# Variants of a helical minibinder against a putative pre-16S rRNA nuclease

The starting design was a 65-residue minibinder, two helices joined by a short loop, modelled with both helices lying against a bacterial putative pre-16S rRNA nuclease.

Target sequence: MRILGLDYGGRRIGVAICDELGMTAQGLTTIIKKNREADLGAIAELVRQYDIERIVIGYPLRLDGSAGIQCEKIDRFARRLEIRFSLPVIRWDETLSTKEAEEILREAGMRREKRKEAVDRLAAGVILQGYLDSPLCAGKVTRC

Starting design: SRAIRRYFARLAREIIEAHAEYLRLEDEASSGPKAERARRFILRVLADNMRSLARKERAMLRAAQ

Predicted complex (target, then binder):
Amino acid sequence: MRILGLDYGGRRIGVAICDELGMTAQGLTTIIKKNREADLGAIAELVRQYDIERIVIGYPLRLDGSAGIQCEKIDRFARRLEIRFSLPVIRWDETLSTKEAEEILREAGMRREKRKEAVDRLAAGVILQGYLDSPLCAGKVTRC
Amino acid sequence: SRAIRRYFARLAREIIEAHAEYLRLEDEASSGPKAERARRFILRVLADNMRSLARKERAMLRAAQ
């Protein structure tokens, strides 16, 4: 019983996973996007390998609570995940502070591809940890 | 509880090791105000995660009594 966290970006998908008891999130890997089937296939391997039973995906709402174009892209991807794996996919509302923090990390001069991938993994971990610590997950110890 | 404490000690070690790697990559890449803000953010995430883990460990130990 484990949960996968996703930071869905334009070129990359940051991936995090939790421990067997759902206590803490850690960065796992970064997927370099290619096309719909390849991207879903990469996630399918993770779902099988780690026996994933829930996916959490970052959902960067605007300050007024509205969903922009990025959230629309995330919704399309999340629906494909739900259909392909028959798993719940939770949209986790990213706070403005989380989005700003990711920008700070990128502005720190990340020229190397390994550095960019590390930032993606950290961001996915922050998203998943927020979910694991939330009331939505609280009281579901055996599943979180 | 020796099993519970060992489990949480492993998680704590993994979190610390992961954030140490993030900090090492940050130190290699740049210096200056932007790098310092990134470093402070990584340390804040680590501290928050460690506090969350400690709360969960205490709750689990209490439930096991």
């Amino acid at each position: 019983m484990r949960i996968l966290g996703l930071d869905y970006g334009g070129r990359r998908i940051g991936v995090a996973i939790c421990d067997e008891l759902g206590m803490t999130a850690q960065g796992l890997t970064t997927i370099i996007k290619k096309n719909r089937e390849a991207d879903l296939g990469a996630i399918a391997e993770l779902v099988r390998q780690y026996d994933i039973e829930r996916i959490v995906i970052g959902y960067p709402l605007r300050l007024d609570g509205s969903a922009g174009i990025q959230c629309e892209k995330i919704d399309r991807f999340a629906r494909r995940l739900e259909i392909r794996f028959s798993l719940p996919v939770i949209r986790w509302d990213e706070t403005l502070s989380t989005k700003e923090a990711e920008e700070i990390l990128r502005e720190a001069g990340m020229r190397r591809e390994k550095r960019k991938e590390a930032v993606d993994r950290l961001a996915a971990g922050v998203i998943l940890q927020g979910y694991l610590d939330s009331p939505l997950c609280a009281g579901k110890v055996t599943r979180c | 509880s020796r099993a519970i404490r060992r489990y949480f000690a492993r998680l704590a070690r993994e979190i610390i090791e992961a954030h140490a790697e993030y900090l090492r990559l940050e130190d290699e890449a740049s210096s200056g105000p932007k790098a310092e803000r990134a470093r402070r953010f990584i340390l804040r995430v680590l501290a928050d995660n460690m506090r969350s883990l400690a709360r969960k460990e205490r709750a689990m130990l209490r439930a096991a009594q």

On the binder's first helix, Tyr7, Phe8, Leu11 and Ile15 covered the target's loop from Asp19 to Thr24, while Tyr22 and Glu26 reached the target helix bearing Arg115 and Leu122. The second helix ran back past the target's Ile104, Leu105 and Val126, bringing the binder's Ser52 and Lys56 up to the target's Asp133. Every structure and binding outcome here was computed, with nothing measured experimentally. Each mutant was made from the best binder so far, the current lead, and compared with it.

1. With valine in place of Arg37 and arginine in place of Ser52, the mutant was predicted to be much the poorer binder of the two. Arg37 had lain against the target's Ile104 and paired with its Glu107, and Ser52 had hydrogen-bonded to its Asp133. Valine cannot make a salt bridge, but the mutant had no reliable placement, and either mutation could have been responsible.

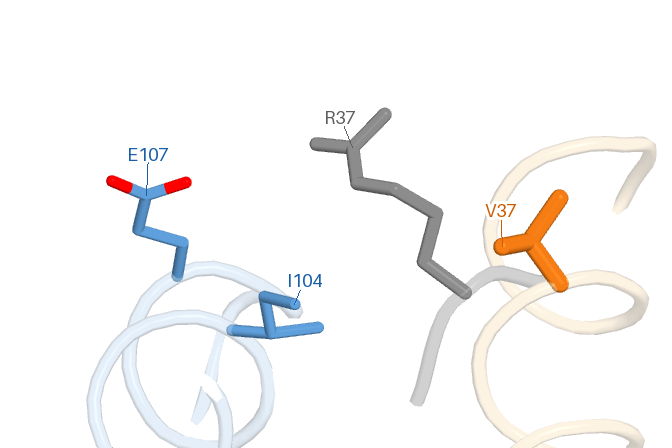
Valine in place of Arg37, overlaid on the lead's pose near target Ile104 and Glu107, with the old side chain gray, the new one orange and target residues blue. Here and below, any dashes link polar atoms that lie close in one sampled model; the discussion ignores those that don't recur across predictions.

2. With leucine in place of Ala35 and glutamine in place of Ala38, the modelled interaction lost much of its strength. Ala35 had made no consistent contact, whereas Ala38 had grazed the target's Ile104, Leu105 and Ala108. Glutamine may have been too large for that space, though no dependable complex emerged to show it.

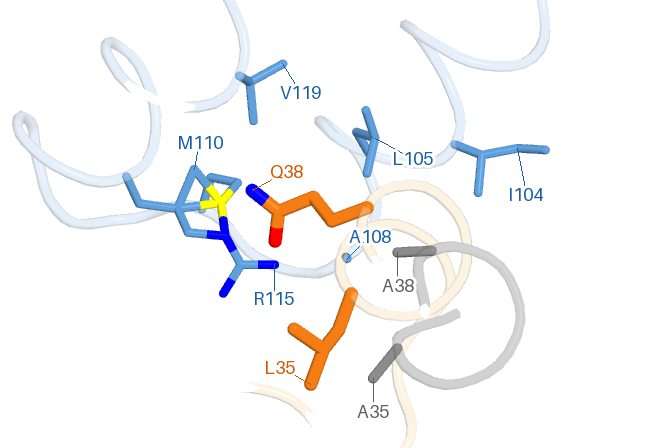
Glutamine in place of Ala38 and leucine in place of Ala35, overlaid on the lead's pose near target Ile104, Leu105 and Ala108.

3. Leucine in place of Ser30, serine in place of Leu53 and asparagine in place of Lys56 pushed predicted binding sharply downward. The binding mode became uncertain. Ser30 and Leu53 had made only glancing contacts, but Lys56 had rested on the target's Met23, hydrogen-bonded to that residue's backbone and formed a salt bridge with its Asp133. Short, neutral asparagine probably could not span those partners.

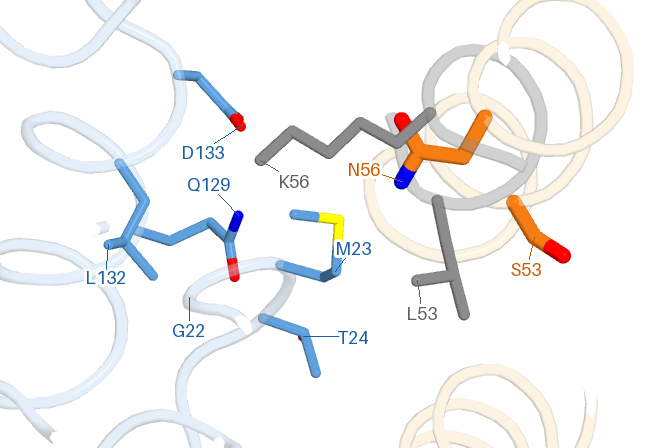
Asparagine in place of Lys56 and serine in place of Leu53, overlaid on the lead's pose near target Met23, Thr24 and Asp133.

4. With serine in place of Ala29 and alanine in place of Ser30, the computed hold on the target was far weaker than the current lead's. Ala29 had sat against the target's Arg115, and Ser30 had brushed its Ala108. These modest contacts did not explain why the mutant could no longer be placed reliably; perhaps the turn between the helices was disturbed.

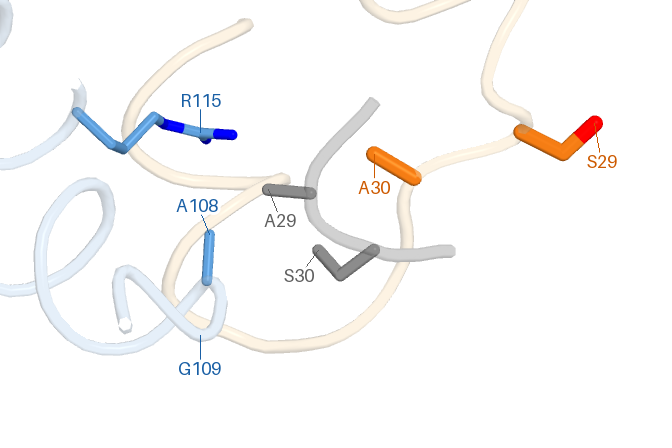
Serine in place of Ala29 and alanine in place of Ser30, overlaid on the lead's pose near target Ala108, Gly109 and Arg115.

5. Between the current lead and a mutant with tyrosine in place of Leu11 and valine in place of Leu53, the lead was by far the better predicted binder. Leu11 had nestled among the target's Asp19, Met23 and Thr24, with Leu53 at the edge of that patch. A tyrosine ring may have crowded the loop, but the mutant's position was too uncertain to tell.

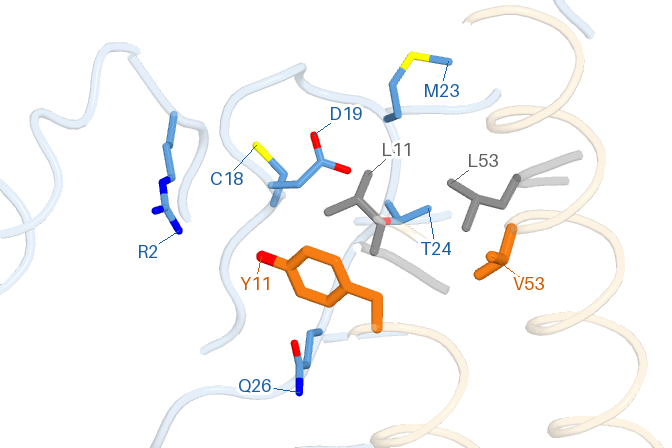
Tyrosine in place of Leu11 and valine in place of Leu53, with target Asp19, Met23 and Thr24.

6. With glutamine in place of Ile15, methionine in place of Ile42 and tyrosine in place of Lys56, the predicted interaction weakened greatly. The two isoleucines had contacted the target's Thr24 and Leu105, respectively. No convincing complex was obtained, but this was another mutant lacking the lysine's charge beside the target's Asp133, which made that loss a suspect.

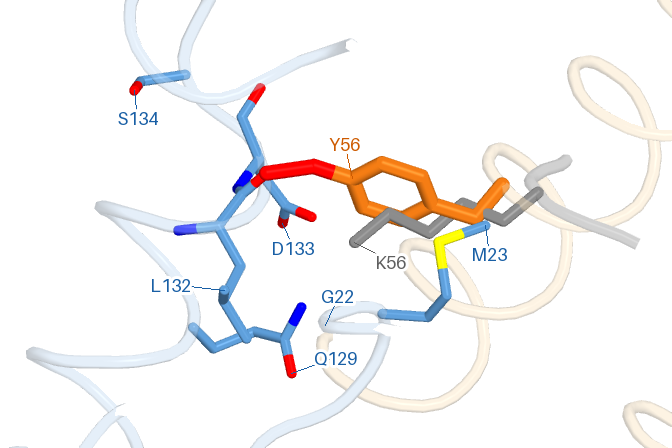
Tyrosine in place of Lys56, with target Met23, Gln129 and Asp133.

7. Asparagine in place of Phe41 and proline in place of Ser52 drove expected binding far down. Phe41 had covered the target's Ala101 and Leu105, a nonpolar surface ill suited to a small amide. Proline removed the hydroxyl that had bonded to the target's Asp133 and may have kinked the second helix. Either could account for the lack of a settled binding mode.

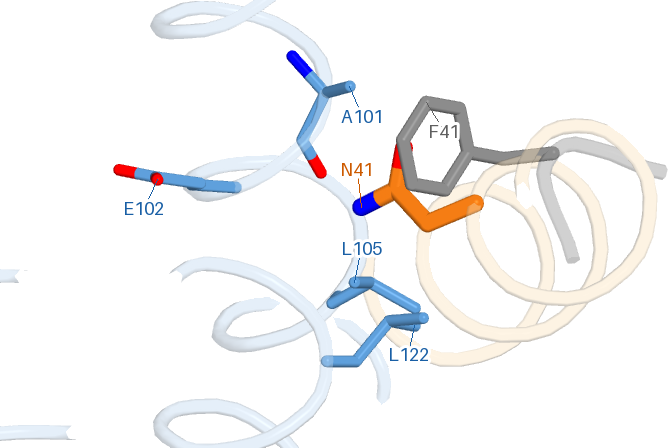
Asparagine in place of Phe41, overlaid on the lead's pose near target Ala101, Leu105 and Leu122.

8. With isoleucine in place of Ala35, glycine in place of Val45 and histidine in place of Asn49, the modelled association was much weaker than the current lead's. Val45 had met the target's Val126, and Asn49 its Gln129. The new contacts could not be established, although glycine plausibly cost both nonpolar surface and helix stability.

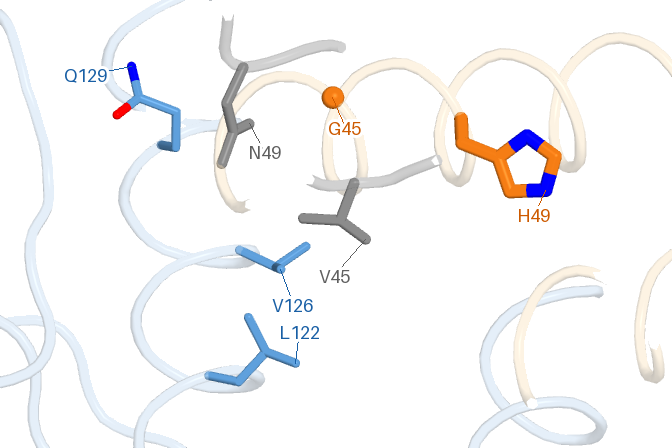
Glycine in place of Val45 and histidine in place of Asn49, with target Leu122, Val126 and Gln129.

9. Given glutamine in place of Leu11 and methionine in place of Glu26, the mutant was the better predicted binder of the two. Gln11 gave up the target's Met23 but stayed against its Asp19 and hydrogen-bonded to its Thr24. Met26 exchanged a salt bridge with the target's Arg115 for packing against that residue and its Leu105, which may have preferred a nonpolar neighbour. The binder's Leu53 also settled onto target Thr24. Both mutations were carried forward, their separate contributions unknown.

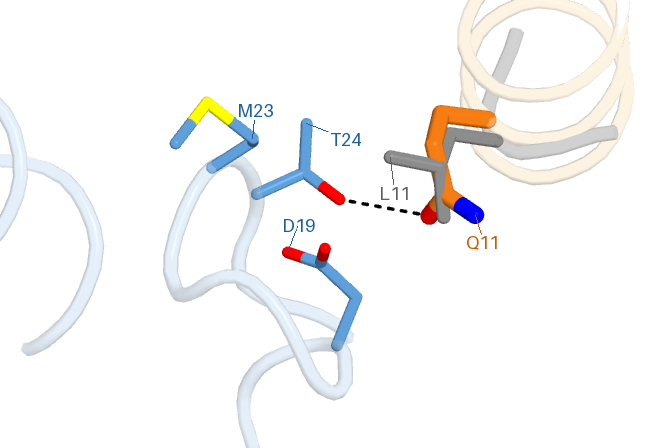
Glutamine in place of Leu11, with target Asp19, Met23 and Thr24.

10. With lysine in place of Tyr7, valine in place of His19 and phenylalanine in place of Lys56, the computed interaction fell far short of the new lead's. His19 had only skimmed the target's Leu122, but Tyr7 had both packed against and hydrogen-bonded to its Asp19 and Leu21. Removing Tyr7 and Lys56 together probably released that loop from both helices, and no trustworthy placement remained.

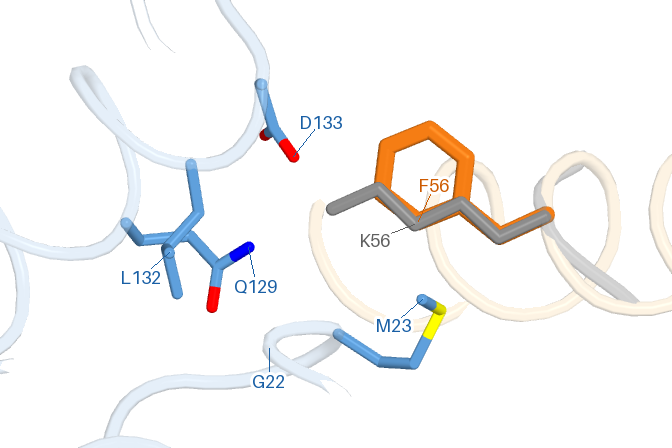
Phenylalanine in place of Lys56, overlaid on the lead's pose near target Met23 and Asp133.

11. Aspartate in place of Glu14 and phenylalanine in place of Tyr22 sent predicted binding steeply downward. The shorter Asp14 lost the hydrogen bond to the target's Gln26. Phe22 kept the target's Ala118 and Leu122 and added its Leu105 and Val119, while the binder's Val45 came away from target Val126. The ring may have shifted at the second helix's expense, but the two conservative mutations could not be separated.

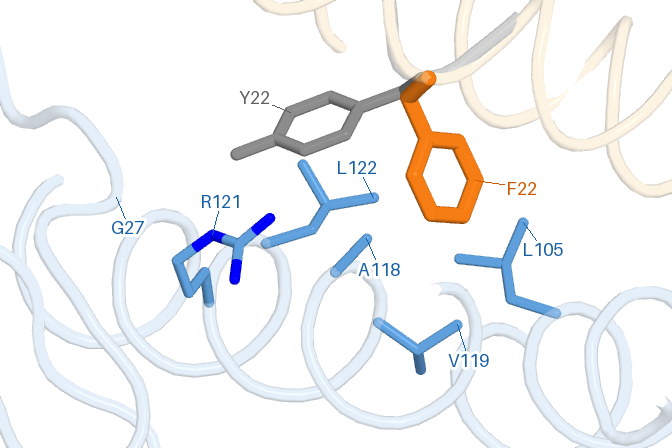
Phenylalanine in place of Tyr22, with target Leu105, Ala118, Val119 and Leu122.

12. With glutamate in place of Ala18 and valine in place of Met26, the predicted hold on the target was stronger than the current lead's. Ala18 had scarcely reached the target's Gln26; Glu18 lay along it and hydrogen-bonded to the backbone of its Gly27, suggesting that the extra length was useful. Val26 left the target's Leu105 and Arg115 for its Met110, joined there by the binder's Leu25. Gln11 lost its hydrogen bond to target Thr24, and the binder's Lys34 a salt bridge to target Glu107. Both mutations were kept.

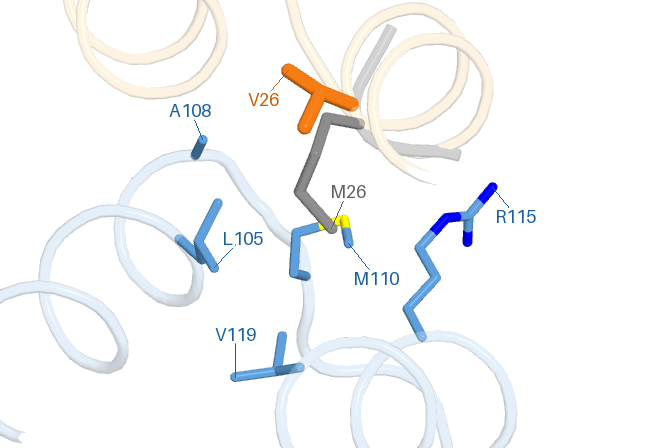
Valine in place of Met26, with target Leu105, Met110 and Arg115.

13. Against a mutant with leucine in place of Glu14 and isoleucine in place of Lys56, the current lead was predicted to bind far better. Leu14 still touched the target's Gln26, and Ile56 its Met23, but their hydrogen bonds and the salt bridge to its Asp133 were gone. The binder's Ser52 also let go of that aspartate, and Gln11 lost its packing against the target loop. Nonpolar contact apparently could not replace the polar links.

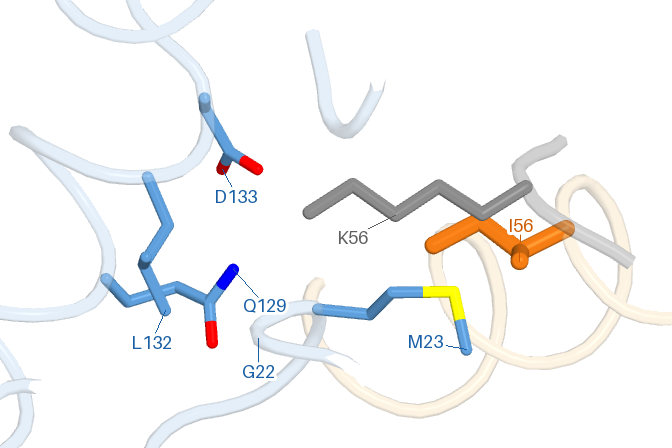
Isoleucine in place of Lys56, with target Met23, Leu132 and Asp133.

14. With tryptophan in place of Tyr22, alanine in place of Val45 and arginine in place of Met60, the modelled interaction lost a great deal of strength. Tyr22 had contacted the target's Ala118 and Leu122, Val45 its Val126, and Met60 its Leu21. Added bulk, lost bulk or a new charge could each have upset these nonpolar contacts, and the complex was too poorly defined to say which.

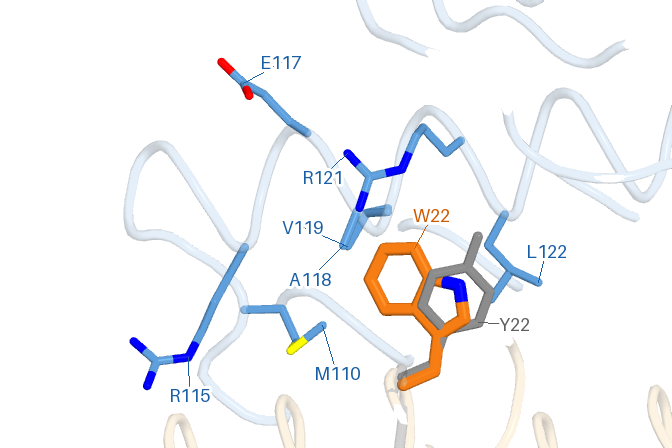
Tryptophan in place of Tyr22, overlaid on the lead's pose near target Ala118, Arg121 and Leu122.

15. Leucine in place of Gln11, glutamine in place of Ile15 and isoleucine in place of Val45 pushed predicted binding upward. The restored Leu11 covered the target's Asp19, Met23 and Thr24. Where Ile15 had made only slight contact, Gln15 hydrogen-bonded to target Thr24 and the backbone of target Ala25. Position 45 switched from the target's Val126 to its Leu122, and the binder's Met60 regained target Met23. All three mutations were retained. Gln15 had also appeared in mutant 6, so that loss more likely came from its companions.

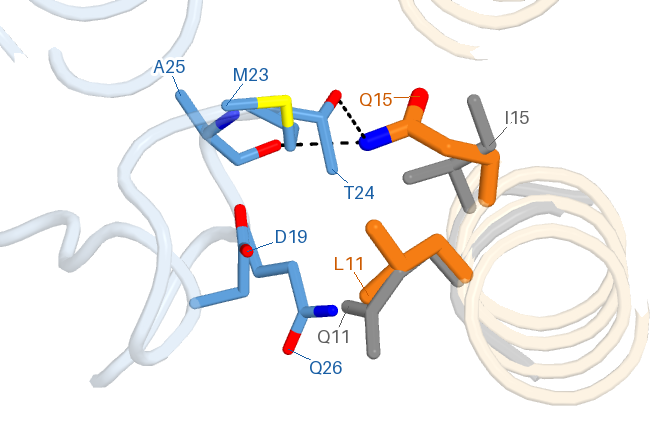
Leucine in place of Gln11 and glutamine in place of Ile15, with target Asp19, Met23, Thr24 and Ala25.

16. With glutamine in place of Glu28, methionine in place of Lys56 and tyrosine in place of Met60, the computed association was far weaker than the current lead's. Gln28 reduced a salt bridge with the target's Arg115 to a hydrogen bond, while Tyr60 kept the same partners as before. Met56 retained only the packing against target Met23. The binder's Ser52 again lost target Asp133, and Leu11 and Gln15 lost target Thr24. A new salt bridge from the binder's Glu21 to target Arg121 evidently did not compensate.

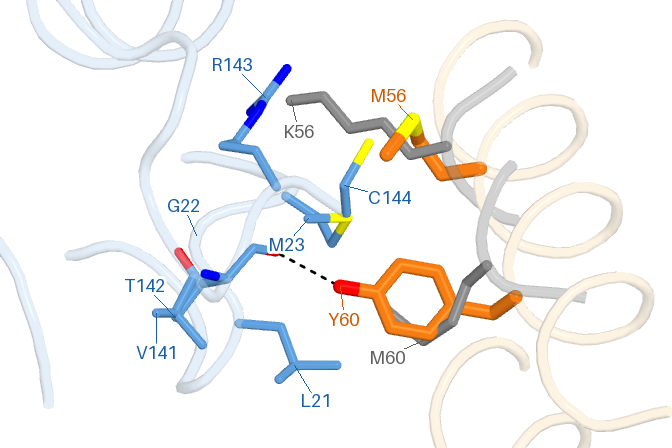
Tyrosine in place of Met60 and methionine in place of Lys56, with target Leu21, Gly22 and Met23.

17. Between the current lead and a mutant with leucine in place of Glu14 and serine in place of Ala29, neither was clearly the better predicted binder, so the lead stood. Leu14 lost the hydrogen bond to the target's Gln26. Ser29 stayed against the target's Gly109 and hydrogen-bonded to its Arg115, and the binder's Glu21 paired with target Arg121. Unless their effects cancelled, both mutations were tolerated, pointing toward the loss of Lys56 in mutant 13 and of Ser30 in mutant 4.

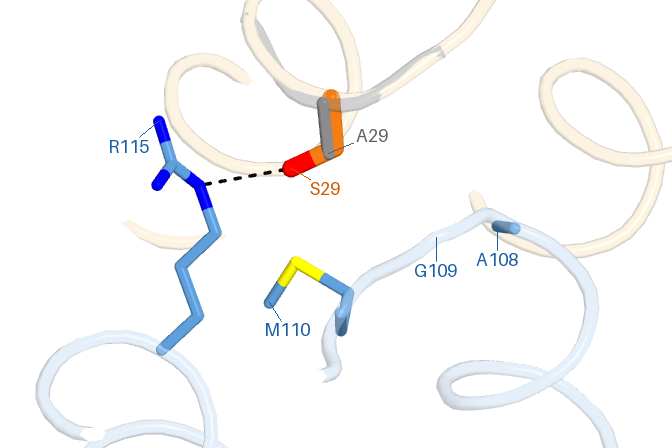
Serine in place of Ala29, with target Gly109 and Arg115.

18. With arginine in place of Ala20, serine in place of Ala29 and alanine in place of Asn49, the predicted interaction weakened severely. No reliable arrangement was found. Ala20 had made no lasting contact, and Ser29 had just been tolerated, so suspicion fell on removing Asn49 from against the target's Gln129.

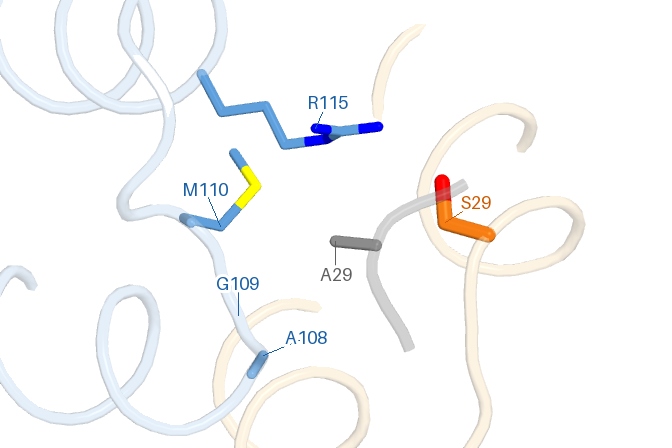
Serine in place of Ala29, overlaid on the lead's pose near target Gly109, Met110 and Arg115.

The best design overall was mutant 15, which had a confidently modelled interface and was predicted to bind far better than the start. It differed from the start by glutamine in place of Ile15, glutamate in place of Ala18, valine in place of Glu26 and isoleucine in place of Val45.

Final design: SRAIRRYFARLAREQIEEHAEYLRLVDEASSGPKAERARRFILRILADNMRSLARKERAMLRAAQ

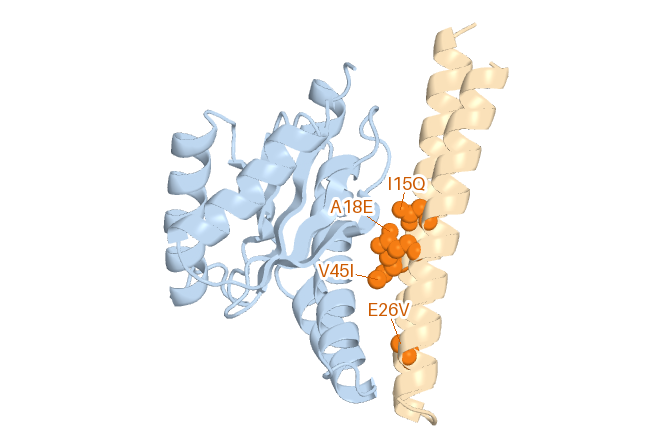
The whole final complex, with the target pale blue, the binder pale orange and side chains that differ from the start as orange spheres.

The predictions favored a binder that held the target's stretch from Asp19 to Gly27 in two ways. The binder's Tyr7, Phe8, Leu11 and Met60 supplied aromatic and aliphatic cover around the target's Leu21 and Met23, although glutamine also served at position 11. Further along, long polar side chains at binder positions 15 and 18 reached the target's backbone. The most consistent signal was the binder's Lys56, which, with Ser52 beside it, linked target Met23 to target Asp133. Every mutant replacing it fared far worse, though each carried other mutations too.

Against the target's Leu105, Met110 and Leu122 and their neighbours, the favored binder surface was largely nonpolar: Tyr22, Leu25, Val26, Phe41, Ile42 and Ile45, bordered by polar Glu28, Ser30, Arg37 and Asn49. Since mutations always came in groups, the cautions remained inferences. The predictions argued against an uncharged residue at binder position 56, extra bulk at 38, a ring at 11, small side chains at 41 or 45, proline or glycine within the second helix, and casual replacement of Tyr22, Ser30 or Asn49.